# Side-chain swaps in a minibinder against a MerR family regulator

The target is a MerR family transcriptional regulator from Nocardiopsis.

Target sequence: MSTPPPREGLSRGEFARASGLSPKALRLYERSRLLVPHRVGAGGHRVYLAAQVERARSIRLLRQMDMPLAVVAEVMAQEGGQALERAEAWWRAQEEALRSRRAALAELRLSWGGAAERAPEPVWRVRGEHVAAAKVAAVRVRTDQQNLVATLHGRARALRRLLVGQGARPGPGFWVVYHGAVTPDGPAPIEVAVPFTGQAEPEGETVIRVEAAHVRAVCEVRRGDCFYPRIMGAYRAVERWMLQRGAHAAGPLREVYEASWDEVDRDAVFALVARPMRQAGRG

Starting binder: MKYKIEIELELINIADNNLLLESRFYTLNFGPDEESYKEKKKVNKELLYMHDKLEEGDEEYEKEQIKKYFGEVPENYDDTELLDSVIIRRL

Every structure and outcome here is a computed prediction, and none is a laboratory measurement.

## Trial 1: L19K

Binder L19, on the second strand, has no lasting contact with the target. My guess from the prediction is that L19K strengthens binding. The lysine finds no partner either, so the contacts don't explain the gain. This variant becomes the template, the best design so far, on which the next swaps are made.

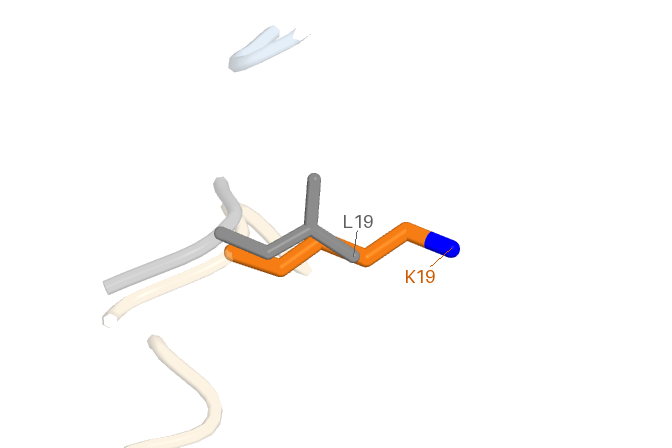
L19K, with no target residue near enough to draw; close-ups show the old side chain in gray, the new in orange and target residues in blue. In every panel, a dashed line is a polar contact in that particular model; the text counts only contacts that most of the models share.

## Trial 2: N18H

Next door, binder N18 grazes target H130 and V215. The binder with N18H is predicted to fall far short of the template, and it cannot be placed reliably on the target. The ring may be too bulky here, though such light contacts say little. N18 stays.

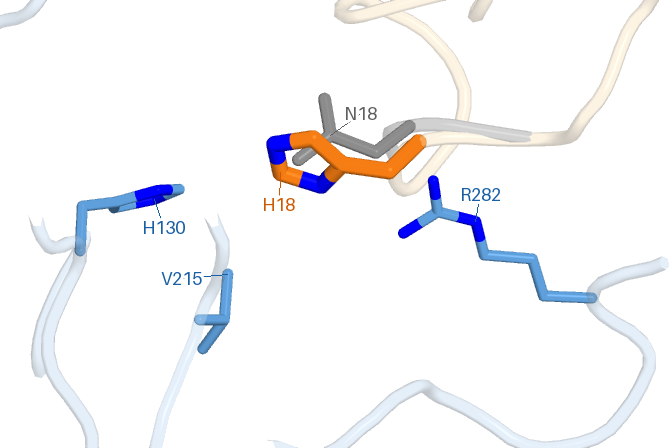
N18H laid onto the template's pose, with target H130, V215 and R282.

## Trial 3: I88Y

Binder I88, on the third strand, rests against target P202 and I208 and hydrogen-bonds to I208 backbone to backbone. In the model, the I88Y variant seems to bind much less strongly than the template, with no well-defined position on the target. Isoleucine is compact and favors strands, and I suspect a tyrosine ring cannot fit while the backbones stay paired. I88 stays.

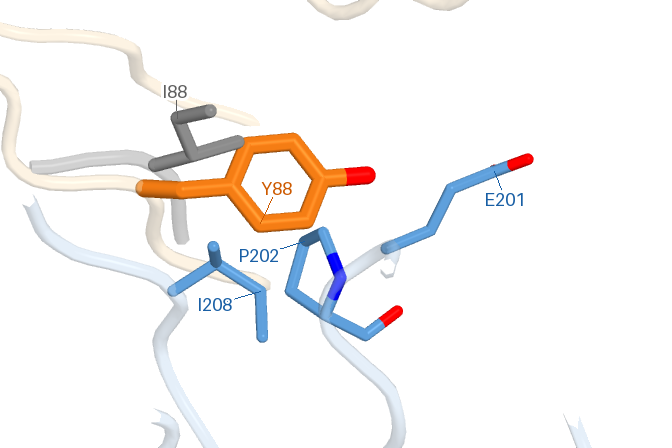
I88Y superimposed on the template's pose, beside target E201, P202 and I208.

## Trial 4: G57D

Binder G57, in a loop, just brushes target R12 and P23. Predicted binding after G57D remains comparable. The aspartate makes no persistent contact, binder I14 leaves target K24, and binder E59 loses its salt bridge to target R12. Those contacts apparently count for little. The template is unchanged.

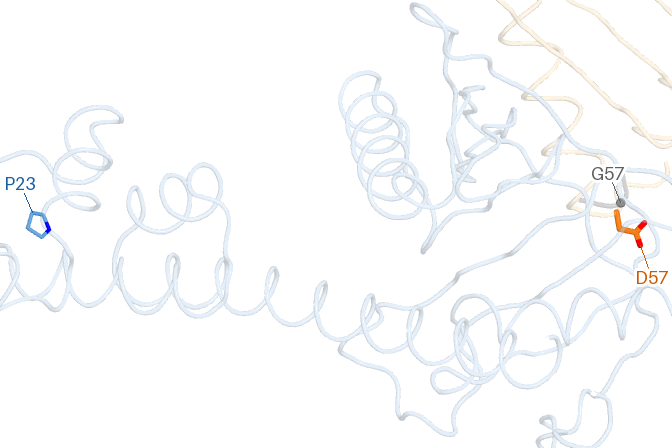
G57D near target P23.

## Trial 5: L48F

Binder L48, on the first helix, nestles among target K135, Q199 and I208. L48F probably impairs binding severely, according to the prediction, and the docking becomes uncertain. Phenylalanine is also hydrophobic, so shape is the likely problem: the site may take a branched leucine more readily than a broad, rigid ring. L48 stays.

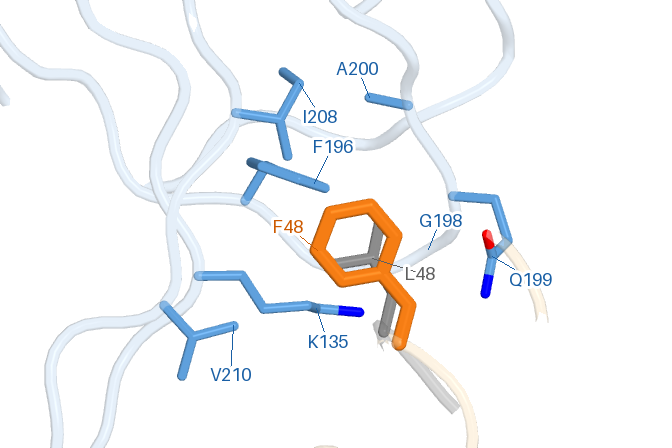
L48F laid onto the template's pose, among target K135, F196, Q199, I208 and V210.

## Trial 6: I12L/L20Y

Binder I12 and L20, on the first and second strands, make no regular contact with the target. The I12L/L20Y change hurts predicted binding badly, leaving no trustworthy arrangement of the complex. The binder's own packing may be disturbed, but I can't assign that to either swap. Both are dropped.

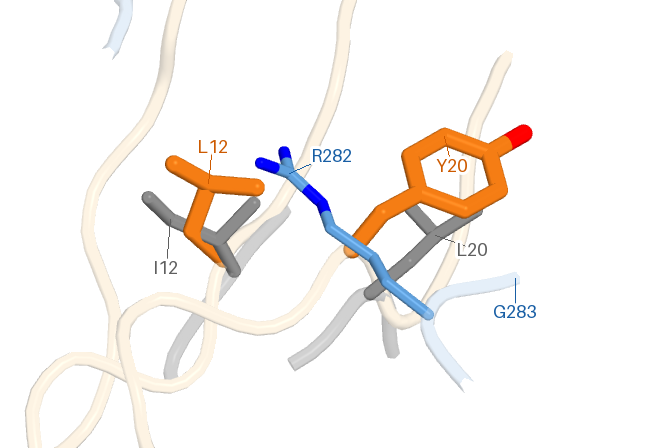
I12L/L20Y overlaid on the template's pose, with target R282 and G283.

## Trial 7: I88W

This swap puts tryptophan in place of binder I88, the strand residue lying against target P202 and I208. I expect I88W to weaken binding sharply, and the model cannot settle on a binding mode. Taken with tyrosine, this suggests that large aromatics crowd the paired strands. I88 is kept.

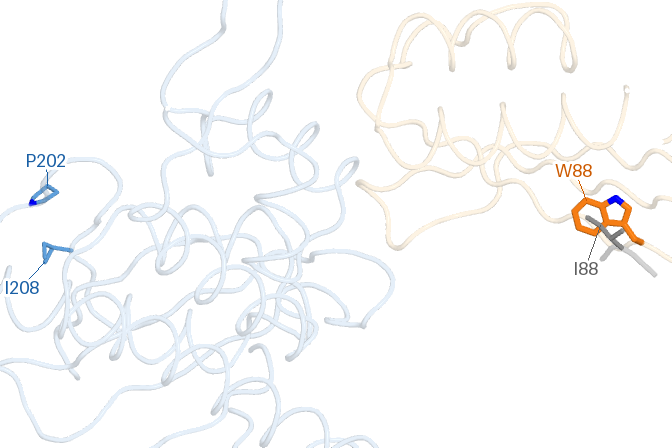
I88W beside target P202 and I208.

## Trial 8: E22D

Binder E22, on the second strand, has no stable partner on the target. The binder with E22D is predicted to outbind the template. The shorter aspartate keeps the charge and still has no partner, while binder E59 and Y77 lose their contacts with target R27, including the E59 salt bridge. None of this accounts for the gain. E22D joins L19K in the template.

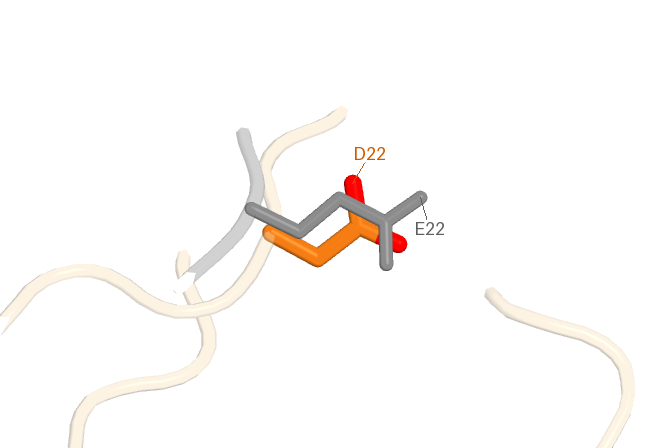
E22D, with no target residue close enough to show.

## Trial 9: L48M/E59D

Binder L48 sits against target K135, Q199 and I208, while E59, on the binder's second helix, now has no consistent contact. It seems from the model that L48M/E59D binds far less strongly than the template. Methionine reaches the same target residues as leucine, D59 makes no steady contact, and binder K41 stops leaning on target E201. A flexible methionine may fill the site less snugly, but E59D could also be responsible. Neither is kept.

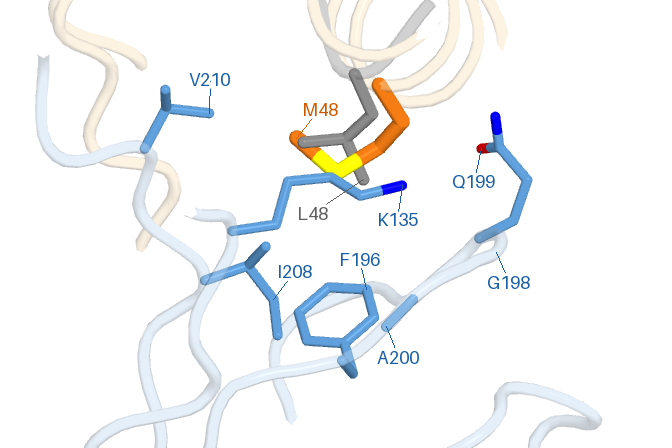
L48M among target K135, F196, Q199, I208 and V210.

## Trial 10: K19Y/E62Y

Neither binder K19 nor E62, on the second helix, holds a contact with the target. Computed binding after K19Y/E62Y deteriorates greatly, and the binder's placement is unreliable. The pair trades charged side chains for aromatics and removes the lysine adopted earlier, but the contacts don't show which swap matters. The template stands.

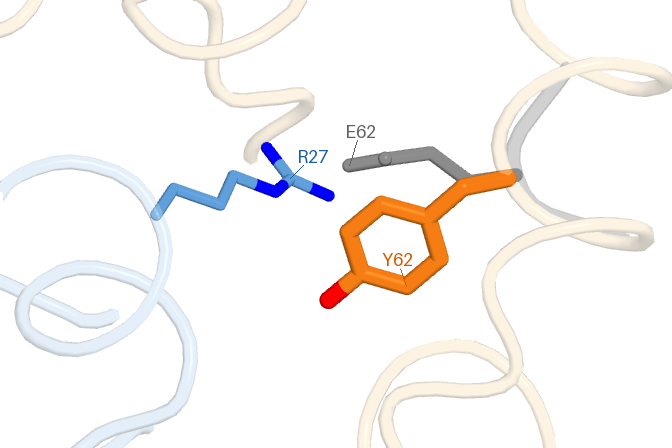
E62Y laid onto the template's pose, near target R27.

## Trial 11: E10V/Y77H

Binder E10, on the first strand, forms a salt bridge with target R282, and Y77, in a binder loop, has no lasting partner. E10V/Y77H probably impairs binding a great deal in the model. Valine loses the salt bridge, while H77 hydrogen-bonds to target K24. Binder E62 gains a salt bridge and T80 a hydrogen bond to that same lysine, and binder E59 settles against target R27. These additions evidently don't make up for what the pair costs, and both swaps are dropped.

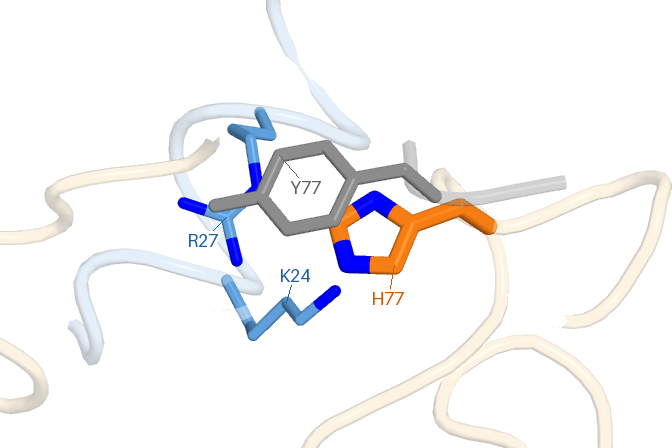
Y77H with target K24 and R27.

## Trial 12: L48W/D52W

Binder L48 lies against target K135, Q199 and I208, and D52, a helical turn along, forms a salt bridge with that K135. The L48W/D52W change is predicted to hurt binding heavily, and no convincing complex emerges. The tryptophans probably crowd the helix face, and the charge partner for target K135 is gone, though I can't separate these effects. Neither is retained.

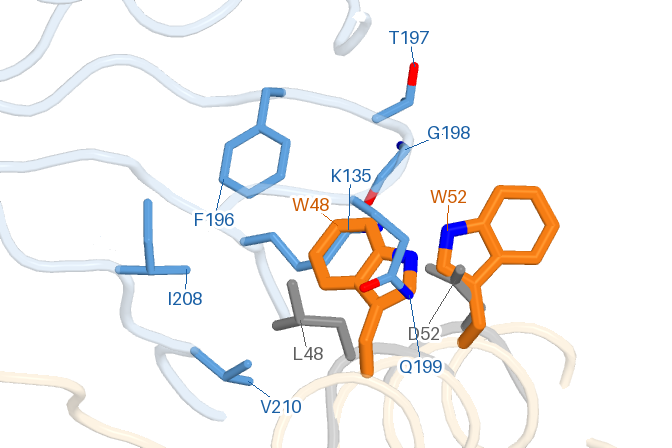
L48W/D52W overlaid on the template's pose, with target K135, F196, Q199, I208 and V210.

## Trial 13: I14L

Binder I14, in a loop, makes no steady contact in the current template. My reading of the prediction is that I14L leaves binding essentially unchanged. Leucine makes no steady contact either, as one might expect of a conservative swap outside the interface. I14 stays.

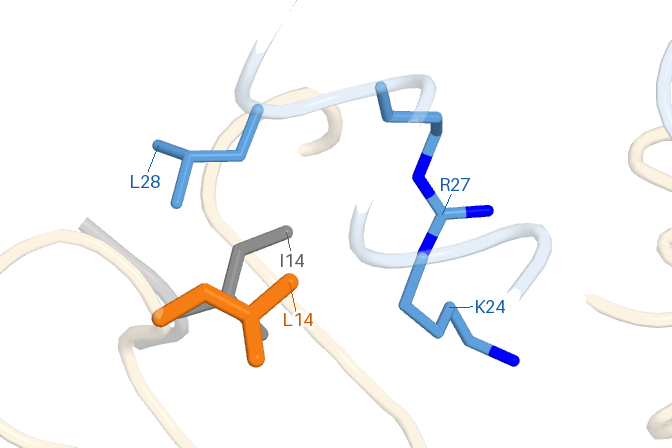
I14L near target K24, R27 and L28.

## Trial 14: E56Y

Binder E56, on the first helix, has no regular target partner. The binder with E56Y is computed to underperform the template by a wide margin. The tyrosine does come to rest on target S11, but that contact doesn't explain the loss. E56 is kept.

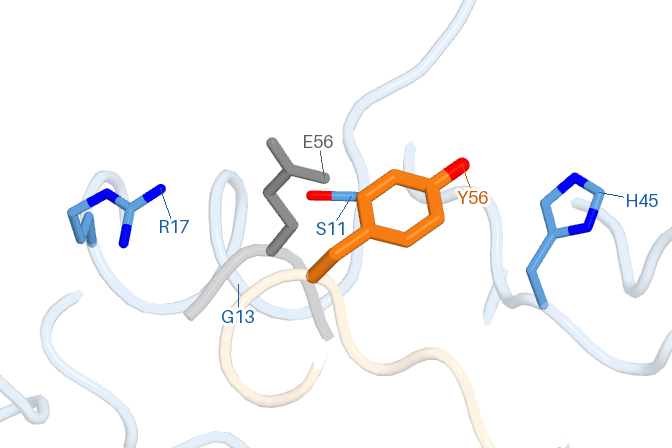
E56Y with target S11, G13, R17 and H45.

## Trial 15: D79Y

Binder D79 sits in a loop without a persistent target contact. The D79Y variant seems, in the prediction, to bind much more weakly than the template, and its position on the target is unresolved. Aspartate often helps shape a loop, so the cost may lie within the binder. The swap is discarded.

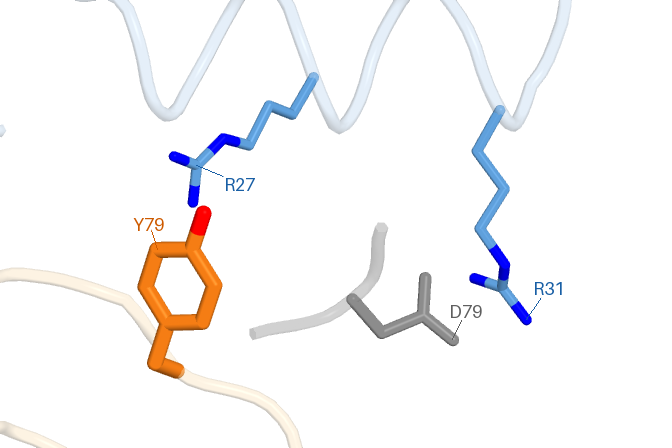
D79Y laid onto the template's pose, near target R27 and R31.

## Trial 16: N17R/L48F

Binder N17, in a loop, skims target Q279 and R282, while L48 occupies its site among target K135, Q199 and I208. Modelled binding after N17R/L48F deteriorates steeply, with no dependable docking. L48F alone did the same on an earlier template, so it is probably enough to explain this, and we learn little about N17R. Both are dropped.

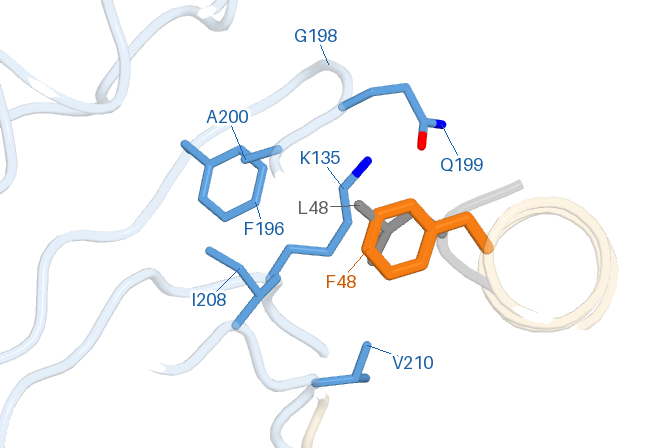
L48F surrounded by target K135, F196, Q199, I208 and V210.

## Trial 17: D84Q/R89Q

On the binder's third strand, D84 lightly touches target V210, E211 and A212, and R89 lies against target V207. D84Q/R89Q probably improves binding, going by the prediction. Each glutamine keeps its predecessor's contacts. Removing a negative charge near target E211 could ease repulsion, and a neutral side chain may sit better on target V207, but neither swap was tried alone. Both enter the template.

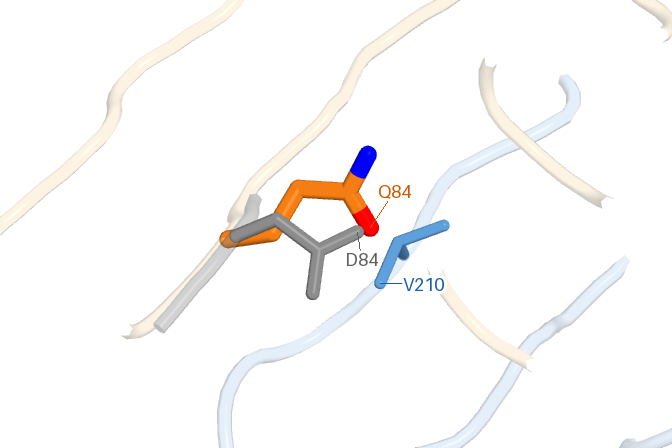
D84Q next to target V210.

## The final design: L19K/E22D/D84Q/R89Q

The best design overall carries L19K/E22D/D84Q/R89Q. It is predicted to bind far better than the starting binder, with a confidently modelled interface.

Final binder: MKYKIEIELELINIADNNKLLDSRFYTLNFGPDEESYKEKKKVNKELLYMHDKLEEGDEEYEKEQIKKYFGEVPENYDDTELLQSVIIQRL

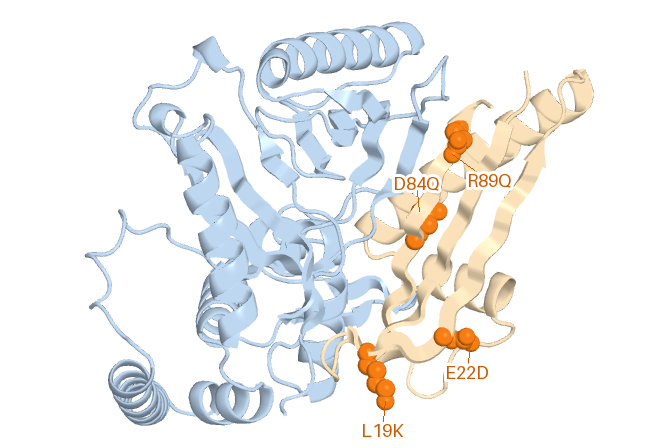
The final complex, with the target in pale blue, the binder in pale orange and the side chains that differ from the start as orange spheres.

## What this target wants from a binder

The predictions favor a strand and a helix that together grip the region around target I208 and V210. On the strand, binder V86 and I88 pair their backbones with target V210 and I208, and their compact, branched side chains cover V210, I208 and P202. Binder Y3 also meets target P202, while Q89 and R90 rest on target V207 and G204. Glutamines at binder 84 and 89 are favored as a pair.

On the helix, the predictions favor leucine at binder 48, against target K135, F196, Q199 and I208. Polar binder residues surround it: Y37, K40 and K41 bond with target E201, N44 with the backbone of target A200, K45 with target Q199, and D52 with target K135. Binder H51 lies across target A133, A134, K135 and V210, and E55 meets target A133. Most of these were never varied, so the case for their side chains rests on the modelled contacts.

Away from the interface, K19 and D22 are favored for reasons the contacts don't reveal. The predictions argue against aromatics at binder 48 and 88, histidine at 18, and tyrosine at 56 or 79. They also give no reason to chase contacts around target S11, K24 and R27, since designs that gained them fared much worse and designs that shed them held level or improved.